# Nanobody mutations against 3-octaprenyl-4-hydroxybenzoate carboxy-lyase

Target, 3-octaprenyl-4-hydroxybenzoate carboxy-lyase from a Kiritimatiellaceae bacterium: MNLVLALTGASGSYVAKSIMKKSKWPITLIASKMGRMVYEQEVDNFSWLEENADQVWKDSDLSATVSSGSVPTVGMVVVPCSANTLGKVSHGIADSLVSRAVHCHLKERRKVVLCIREAPWSSITAKNASLFSEAGGIVMPVSPPYYMGKGRKPDEIKVSEMLDFYADHVLSLFGQEADQTWEDVRKWGNK

Starting nanobody binder, numbered sequentially along the chain: QVQLVESGGGSVQAGGSLRLSCAASGSDIDSLAMAWFRQAPGKGREGVAVIGFSTYYADAVKGRFTISQDNAKNTLYLQMNSLKPEDTAMYYCAAIRGYRSRRGLLEASVYEYWGQGTQVTVSS

Here is the predicted structure of the unmutated complex.
Amino acid sequence: MNLVLALTGASGSYVAKSIMKKSKWPITLIASKMGRMVYEQEVDNFSWLEENADQVWKDSDLSATVSSGSVPTVGMVVVPCSANTLGKVSHGIADSLVSRAVHCHLKERRKVVLCIREAPWSSITAKNASLFSEAGGIVMPVSPPYYMGKGRKPDEIKVSEMLDFYADHVLSLFGQEADQTWEDVRKWGNK
Amino acid sequence: QVQLVESGGGSVQAGGSLRLSCAASGSDIDSLAMAWFRQAPGKGREGVAVIGFSTYYADAVKGRFTISQDNAKNTLYLQMNSLKPEDTAMYYCAAIRGYRSRRGLLEASVYEYWGQGTQVTVSS
């Protein structure tokens, strides 16, 4: 079974690369044009994600089988998740492959994680996040905890390390064991 | 129900240029992975260029051919420059909806929809 990884037009695209590198499951990749464009601005050539995915779909393909309840998945991660995508899926708007796949995961009671980086939140964003959570989805801001640094000062920690830690946490929501660094931080955080 | 119709083939001297077109109907091409293949007499179909999210080219045409698409016209193009006699073949347009990145998108066997072909002849 594949993990569905979807990119929308928002900042935070490195997390998608980290998940692709770390996932033990084959990846079904879905991307919008804006999701590809932001990834290329922030990270590197989108062809790397395309080549490393098990299956690739364009967001504009509304007939794709990944939006069918009869096709089993491990679950779905939308990273980065735009405020527009959050708003649509919180209100049942399914006008793209990503939004249709999110809706399908919700109705099949499969795990769906929306990785929101935008800050600050308007009251509209907060209300939409609440609605999505009530619908059985997971809203997970891209805000890895500072204790992941294990006593290091902020200027000693790379942004990529923080985002790699976040990616490990996302994958743990689907049952993937964290690497040694994540395990050490988890023990520390359980005090 | 995706239908593909190629045009723009013809005869040209070595070093010349041609632009092939592939008109699609039954689906929007921006929801598809699109490709050009060619078949020389007595040979199998050979991948030339692919456009999914990214473009890919066969080594033999890299730097000389450019694949592109115009979504408003629902049309795929192949701009062929610096043509060589070895480029002589029947050129086919092909498409598929979703695809596997582990399989070569230059492999004919992965494509579901095909056009009838357009002949390109390059004389020395």
């Amino acid at each position: 079974m594949n993990l569905v990884l979807a990119l929308t037009g928002a900042s935070g695209s490195y997390v998608a690369k980290s998940i692709m590198k770390k996932s033990k499951w084959p990846i079904t990749l879905i991307a919008s044009k804006m999701g590809r464009m932001v990834y290329e601005q922030e990270v590197d050539n989108f062809s790397w994600l395309e080549e490393n995915a098990d299956q690739v779909w364009k967001d504009s393909d509304l007939s794709a089988t990944v939006s069918s309840g009869s096709v089993p998945t491990v679950g779905m991660v939308v990273v980065p998740c735009s405020a527009n995508t959050l708003g649509k899926v919180s209100h049942g708007i399914a006008d793209s492959l990503v939004s249709r796949a999110v809706h399908c995961h919700l109705k099949e009671r499969r795990k769906v994680v929306l990785c929101i980086r935008e800050a600050p939140w308007s009251s509209i964003t907060a209300k939409n996040a609440s609605l999505f959570s009530e619908a059985g989805g997971i809203v997970m801001p891209v805000s890895p905890p500072y204790y992941m640094g294990k006593g290091r000062k902020p200027d000693e920690i790379k942004v990529s390390e923080m985002l790699d830690f976040y990616a490990d946490h996302v994958l743990s929501l689907f049952g993937q064991e964290a690497d040694q660094t994540w395990e050490d931080v988890r023990k520390w955080g359980n005090k | 129900q995706v239908q593909l119709v190629e045009s723009g083939g013809g005869s040209v001297q070595a070093g010349g240029s041609l632009r092939l077109s592939c008109a699609a109907s039954g689906s929007d091409i921006d929801s598809l992975a699109m490709a050009w293949f060619r078949q020389a007499p007595g040979k199998g179909r050979e991948g030339v260029a692919v456009i999914g999210f990214s473009t890919y080219y066969a080594d033999a045409v890299k730097g000389r051919f450019t694949i592109s698409q115009d979504n408003a016209k629902n049309t795929l193009y192949l701009q062929m420059n610096s043509l060589k006699p070895e480029d002589t073949a029947m050129y086919y347009c092909a498409a598929i909806r979703g695809y596997r990145s582990r399989r070569g998108l230059l492999e004919a066997s992965v494509y579901e929809y095909w056009g009838q072909g357009t002949q390109v002849t390059v004389s020395s």

All structures and binding effects below were computed, and only experiments could confirm them.

## Step 1: binder position 52

With aspartate in place of Gly52 in CDR2, binding was predicted to be far poorer than for the starting design, which remained the reference. The backbone hydrogen bond to target Lys58 survived, but the new carboxylate lay near target Glu50. Binder Phe53 and Ser54 lost their backbone bonds to Glu50, and Phe53 left target Trp57. Crowding and charge repulsion probably outweighed a new salt bridge from binder Arg102 to Glu50.

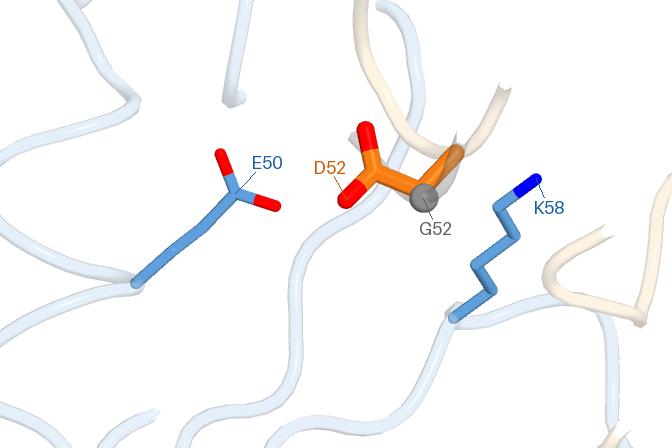
Aspartate in place of Gly52, with the old residue gray, the new one orange, and target Glu50 and Lys58 blue. Dashes in these pictures mark polar contacts in a single prediction; a bond that most other predictions lack is treated as absent in the text.

## Step 2: binder positions 99 and 101

As a result of threonine in place of Tyr99 and glycine in place of Ser101, both in CDR3, much predicted affinity was lost. Tyrosine had packed against target Glu50 and Val56 and hydrogen-bonded to Glu50, whereas threonine kept only the backbone bond to Val56. Position 101 grazed the target either way, and binder Arg100 lost its salt bridge to target Asp54. Removing the ring was the likelier cause, though neither mutation was tested alone. Both were dropped.

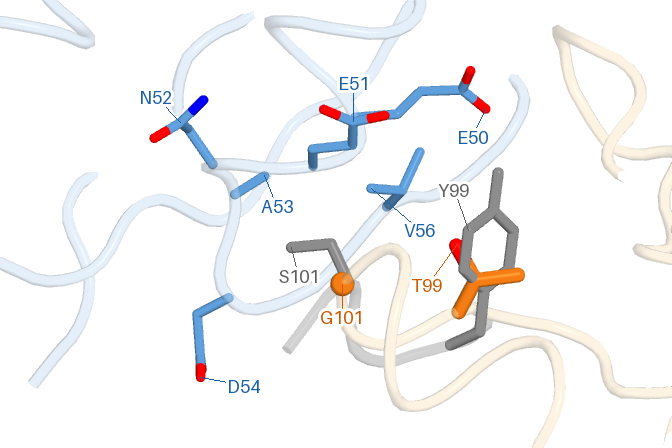
Threonine in place of Tyr99 and glycine in place of Ser101, beside target Glu50, Glu51, Asp54 and Val56.

## Step 3: binder position 54

The mutant with leucine in place of Ser54 was expected to bind less avidly than the reference and was set aside. This CDR2 serine had hydrogen-bonded to target Glu50 through its side chain and backbone. Leucine packed against target Arg36 and Ser47 but lost those bonds, as binder Phe53 lost its own to Glu50. The added hydrophobic contact apparently could not replace a small hydroxyl suited to the carboxylate.

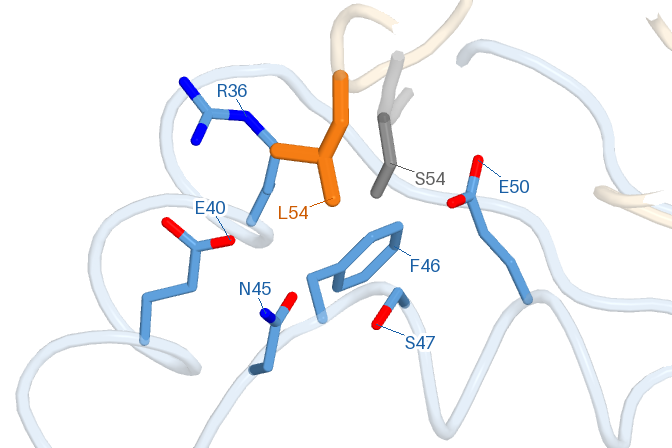
Leucine in place of Ser54, with target Arg36, Ser47 and Glu50.

## Step 4: binder position 53

The variant with tyrosine in place of Phe53 was predicted to bind more avidly and became the reference. The CDR2 ring still packed against target Ala31, Arg36, Phe46, Val56, Trp57 and Lys58, and the residue now hydrogen-bonded to the target backbone at Ala31, Trp57 and Asp59. Binder Asp30 and Ser31 gained backbone bonds, although Asp30 and Arg100 lost salt bridges. The hydroxyl seemed to satisfy polar backbone groups without sacrificing packing.

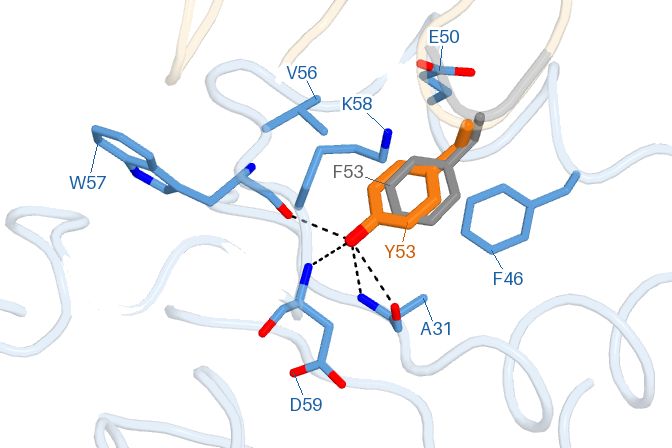
Tyrosine in place of Phe53, among target Ala31, Phe46, Trp57 and Asp59.

## Step 5: binder positions 53 and 56

Phenylalanine in place of Tyr53 was evaluated together with histidine in place of Tyr56. The verdict was a predicted loss, and the reference stood. Phenylalanine kept the packing but gave up the bonds to target Ala31, Trp57 and Asp59. Neither residue at CDR2 position 56 made steady contact here, so the missing hydroxyl at 53 was the main suspect, though the pair could not establish that.

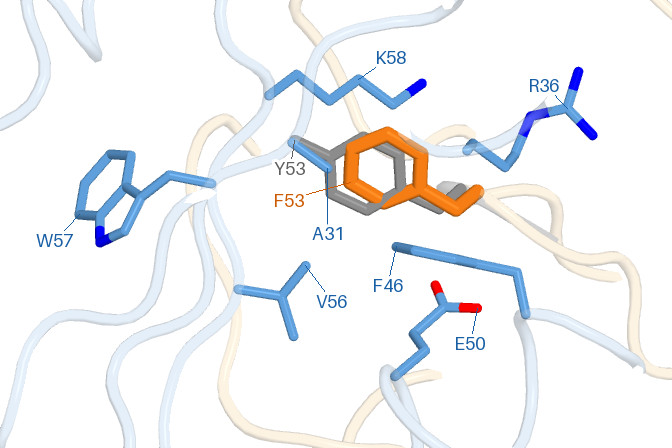
Phenylalanine in place of Tyr53, with target Ala31, Arg36, Phe46 and Trp57.

## Step 6: binder position 53

The short version for glutamine in place of Tyr53 was worse predicted binding, so tyrosine stayed. Glutamine still hydrogen-bonded to the backbone of target Trp57, but no longer to Ala31 or Asp59, and it stopped packing against Ala31, Trp57 and Lys58. A flexible amide seemed to fill this site less well than a flat, rigid ring.

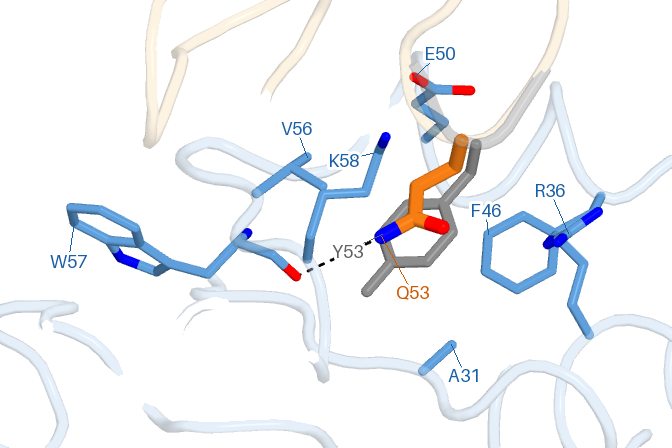
Glutamine in place of Tyr53, with target Ala31, Phe46, Val56 and Trp57.

## Step 7: binder position 102

With leucine in place of Arg102 in CDR3, binding was expected to be better, and this design became the reference. Arginine had formed a salt bridge with target Asp54 and a hydrogen bond to the backbone of target Asn52. Leucine instead packed against Ser47 and Glu50 on the target helix, while binder Arg103 gained packing, a backbone bond and a salt bridge with target Glu51. The benefit may have come from resettling the loop as much as from leucine itself.

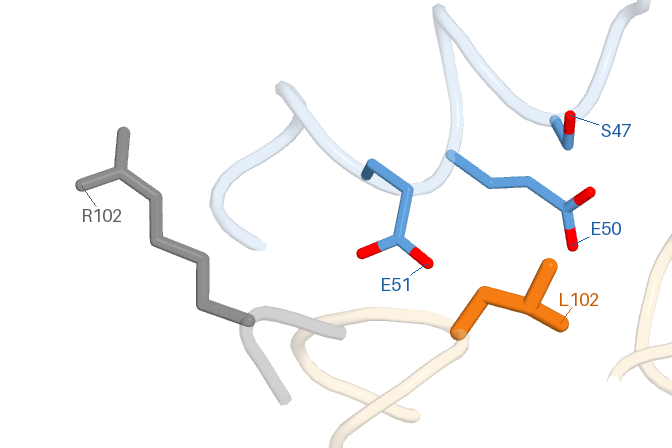
Leucine in place of Arg102, with the old binder laid onto the new pose beside target Ser47, Glu50 and Glu51.

## Step 8: binder positions 56 and 101

As a result of lysine in place of Tyr56 and asparagine in place of Ser101, predicted affinity was gained, and both were carried forward. Neither old residue had made firm contact. Lysine formed a salt bridge with target Glu51, and asparagine packed against it. Binder Arg100 and Leu102 gained backbone-to-backbone bonds with target Gln55 and Glu50, respectively. Charge pairing and a better-seated CDR3 were both plausible causes, so neither mutation could take the credit alone.

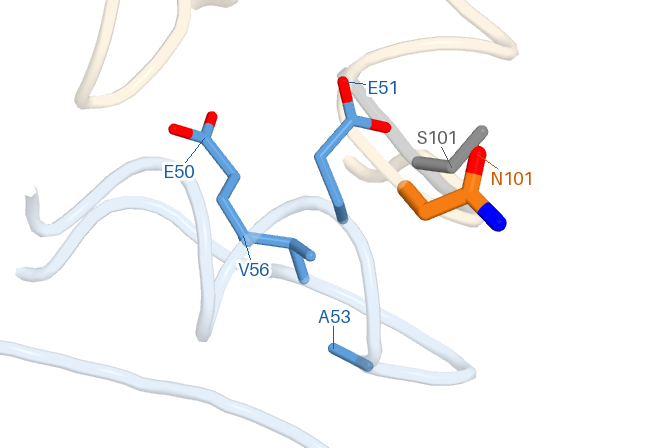
Asparagine in place of Ser101, near target Glu50, Glu51, Ala53 and Val56.

## Step 9: binder position 101

The mutant with valine in place of Asn101 was expected to bind less avidly than the reference and was not kept. Valine also packed against target Glu51, but binder Arg100 lost its backbone bond to target Gln55. Binder Tyr99 picked up a bond to Gln55 while losing its packing on target Glu50. Valine branches close to the backbone, which may have disturbed the loop's shape.

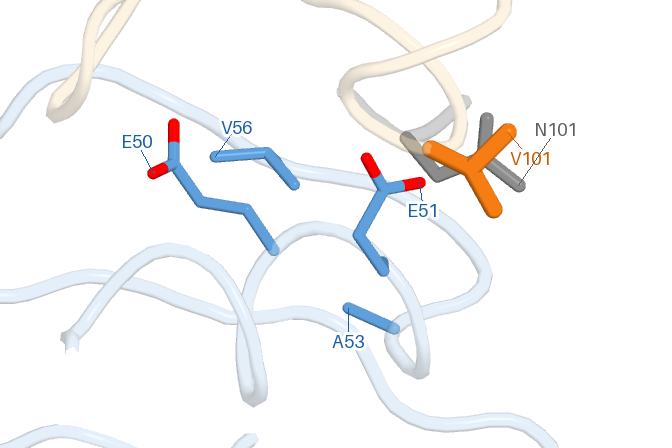
Valine in place of Asn101, near target Glu50, Glu51, Ala53 and Val56.

## Step 10: binder position 53

The variant with phenylalanine in place of Tyr53, this time alone, was predicted to bind less avidly than the reference, which stood. Packing was unchanged, but the hydrogen bonds to target Ala31, Trp57 and Asp59 disappeared. Binder Asp30 and Ser31 also lost backbone bonds to target Lys58 and Ser60, respectively. This isolated the hydroxyl's contribution and suggested that it helped seat CDR1 too.

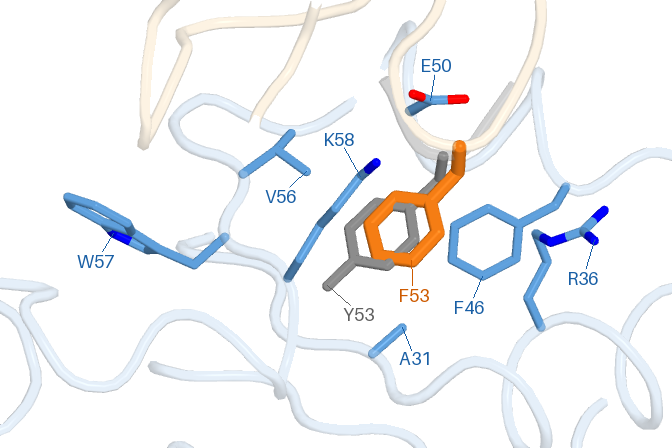
Phenylalanine in place of Tyr53, surrounded by target Ala31, Phe46, Trp57 and Lys58.

## Step 11: binder position 30

Glutamate in place of Asp30 in CDR1 was evaluated, and the predicted verdict was neutral, so aspartate stayed. The longer side chain lost the salt bridge to target Lys33 and the side-chain hydrogen bond to target Ser60, while the backbone bonds to target Lys58 and Ser60 remained. The backbone appeared to matter more here than the side chain.

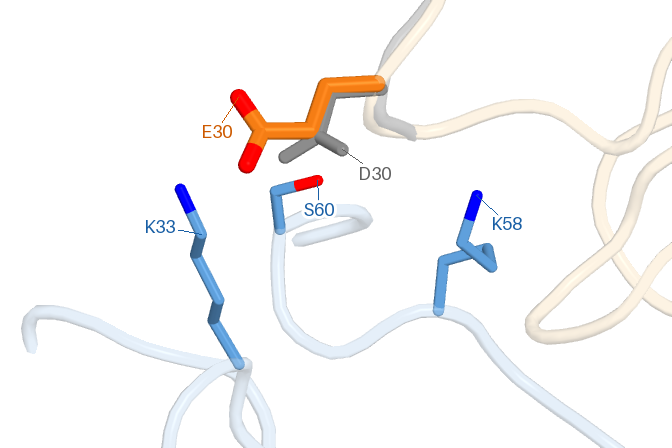
Glutamate in place of Asp30, with target Lys33, Lys58 and Ser60.

## Step 12: binder position 32

The short version for isoleucine in place of Leu32 was no expected change in binding, and leucine was retained. Either CDR1 residue engaged the target only through a backbone hydrogen bond to Lys58, which probably explained why a similar hydrophobic side chain was tolerated.

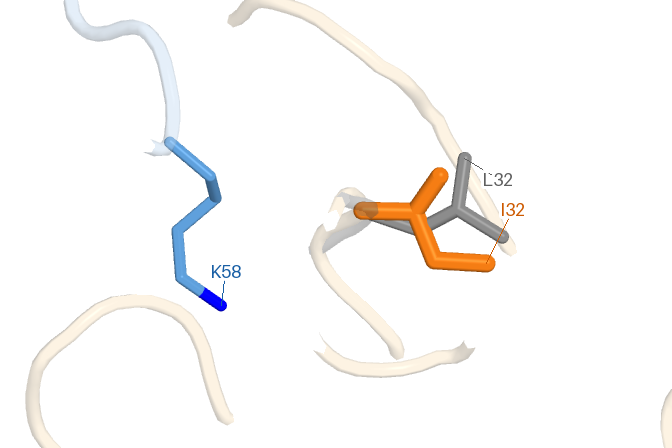
Isoleucine in place of Leu32, beside target Lys58.

## Step 13: binder position 31

With isoleucine in place of Ser31, binding was predicted to be far poorer, and the reference was unchanged. This CDR1 serine had packed against target Ser60 and Asp61 and made a backbone bond to Ser60. The variant could not be placed reliably on the target, so its contacts offered no explanation. A bulky hydrophobic group may simply not have fitted against this polar loop.

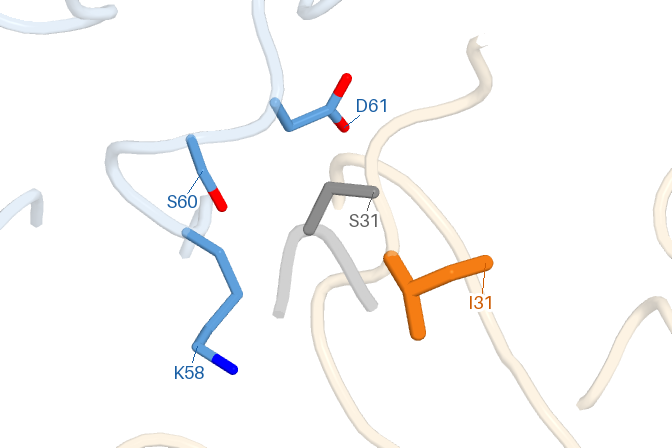
Isoleucine in place of Ser31, with the variant laid onto the earlier pose beside target Lys58, Ser60 and Asp61.

## Step 14: binder position 30

With serine in place of Asp30, predicted affinity was neither gained nor lost, and the mutation was not adopted. Serine kept the backbone bonds to target Lys58 and Ser60 and the side-chain bond to Ser60, losing only the salt bridge to target Lys33. As with glutamate, that bridge looked dispensable.

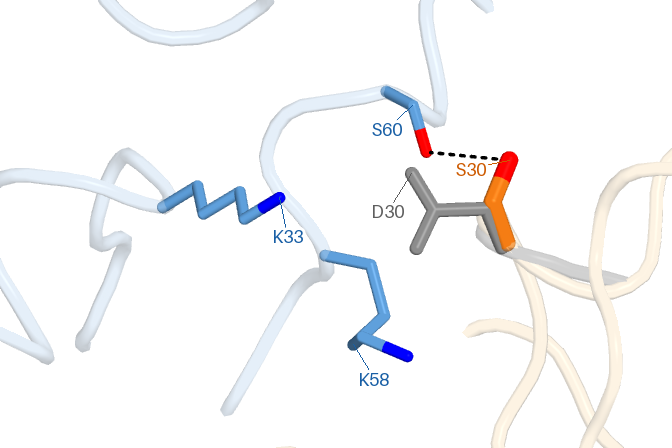
Serine in place of Asp30, with target Lys33, Lys58 and Ser60.

## Step 15: binder position 52

The mutant with proline in place of Gly52 was expected to bind less avidly than the reference, so glycine stayed. Proline kept the backbone bond to target Lys58 and packed against target Glu50, but binder Lys56 and Arg103 lost their salt bridges to target Glu51. Since both aspartate and uncharged proline disturbed nearby contacts, this position probably needed glycine's small size or backbone freedom.

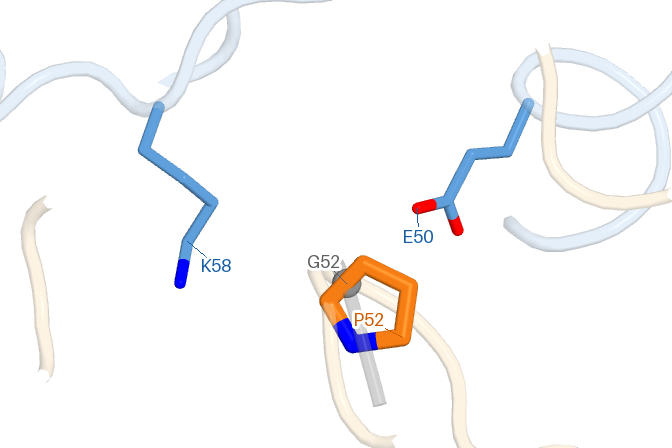
Proline in place of Gly52, with target Glu50 and Lys58.

## Step 16: binder position 102

The variant with tyrosine in place of Leu102 was predicted to bind less avidly than the reference and was set aside. Tyrosine packed against the same target residues, Ser47, Glu50 and Glu51, but lost the backbone bond to Glu50. Binder Lys56 lost its salt bridge to Glu51, and binder Arg100 its backbone bond to target Gln55. The ring was perhaps too bulky to let CDR3 lie close to the helix.

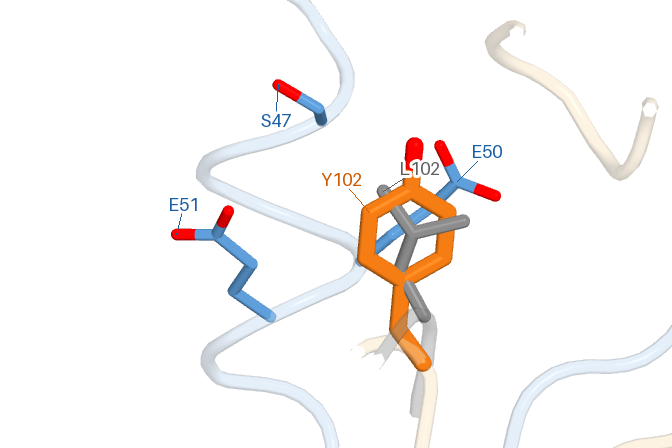
Tyrosine in place of Leu102, against target Ser47, Glu50 and Glu51.

## The resulting design and what the target favored

The best design came from step 8 and differed from the start at Tyr53, Lys56, Asn101 and Leu102. It was predicted to bind far better than the starting nanobody, with a confidently modelled interface.

Final sequence: QVQLVESGGGSVQAGGSLRLSCAASGSDIDSLAMAWFRQAPGKGREGVAVIGYSTKYADAVKGRFTISQDNAKNTLYLQMNSLKPEDTAMYYCAAIRGYRNLRGLLEASVYEYWGQGTQVTVSS

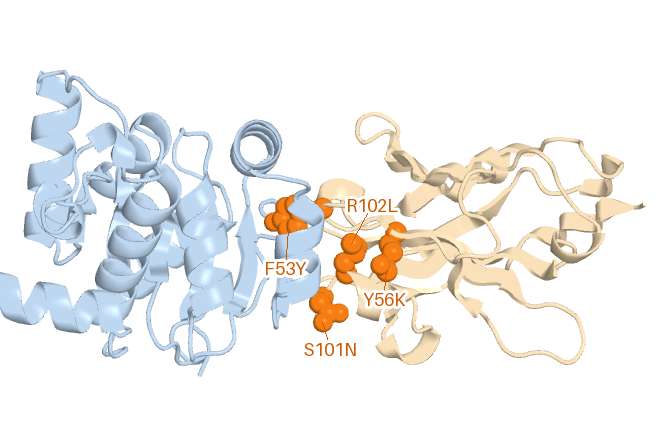
The final complex, with the target pale blue, the binder pale orange and the mutated side chains as orange spheres.

The predictions favored tyrosine at binder position 53, where the ring packed broadly and the hydroxyl reached the target backbone. Around target Glu50 and Glu51, they favored a small hydroxyl at binder position 54, a medium-sized aliphatic side chain at 102, and retaining Tyr99. Binder Lys56 and Asn101 were favored as a pair, with Lys56 and Arg103 supplying positive charge to Glu51.

Along the target loop from Lys58 to Asp61, CDR1 relied largely on its backbone. Binder positions 30 and 32 tolerated the substitutions tried, whereas 31 was best left as a small, polar serine. The predictions argued against replacing Gly52, especially with an acid next to target Glu50, against removing the ring or hydroxyl at 53, and against larger or branched hydrophobic residues at 31, 54 and 101 or an aromatic ring at 102.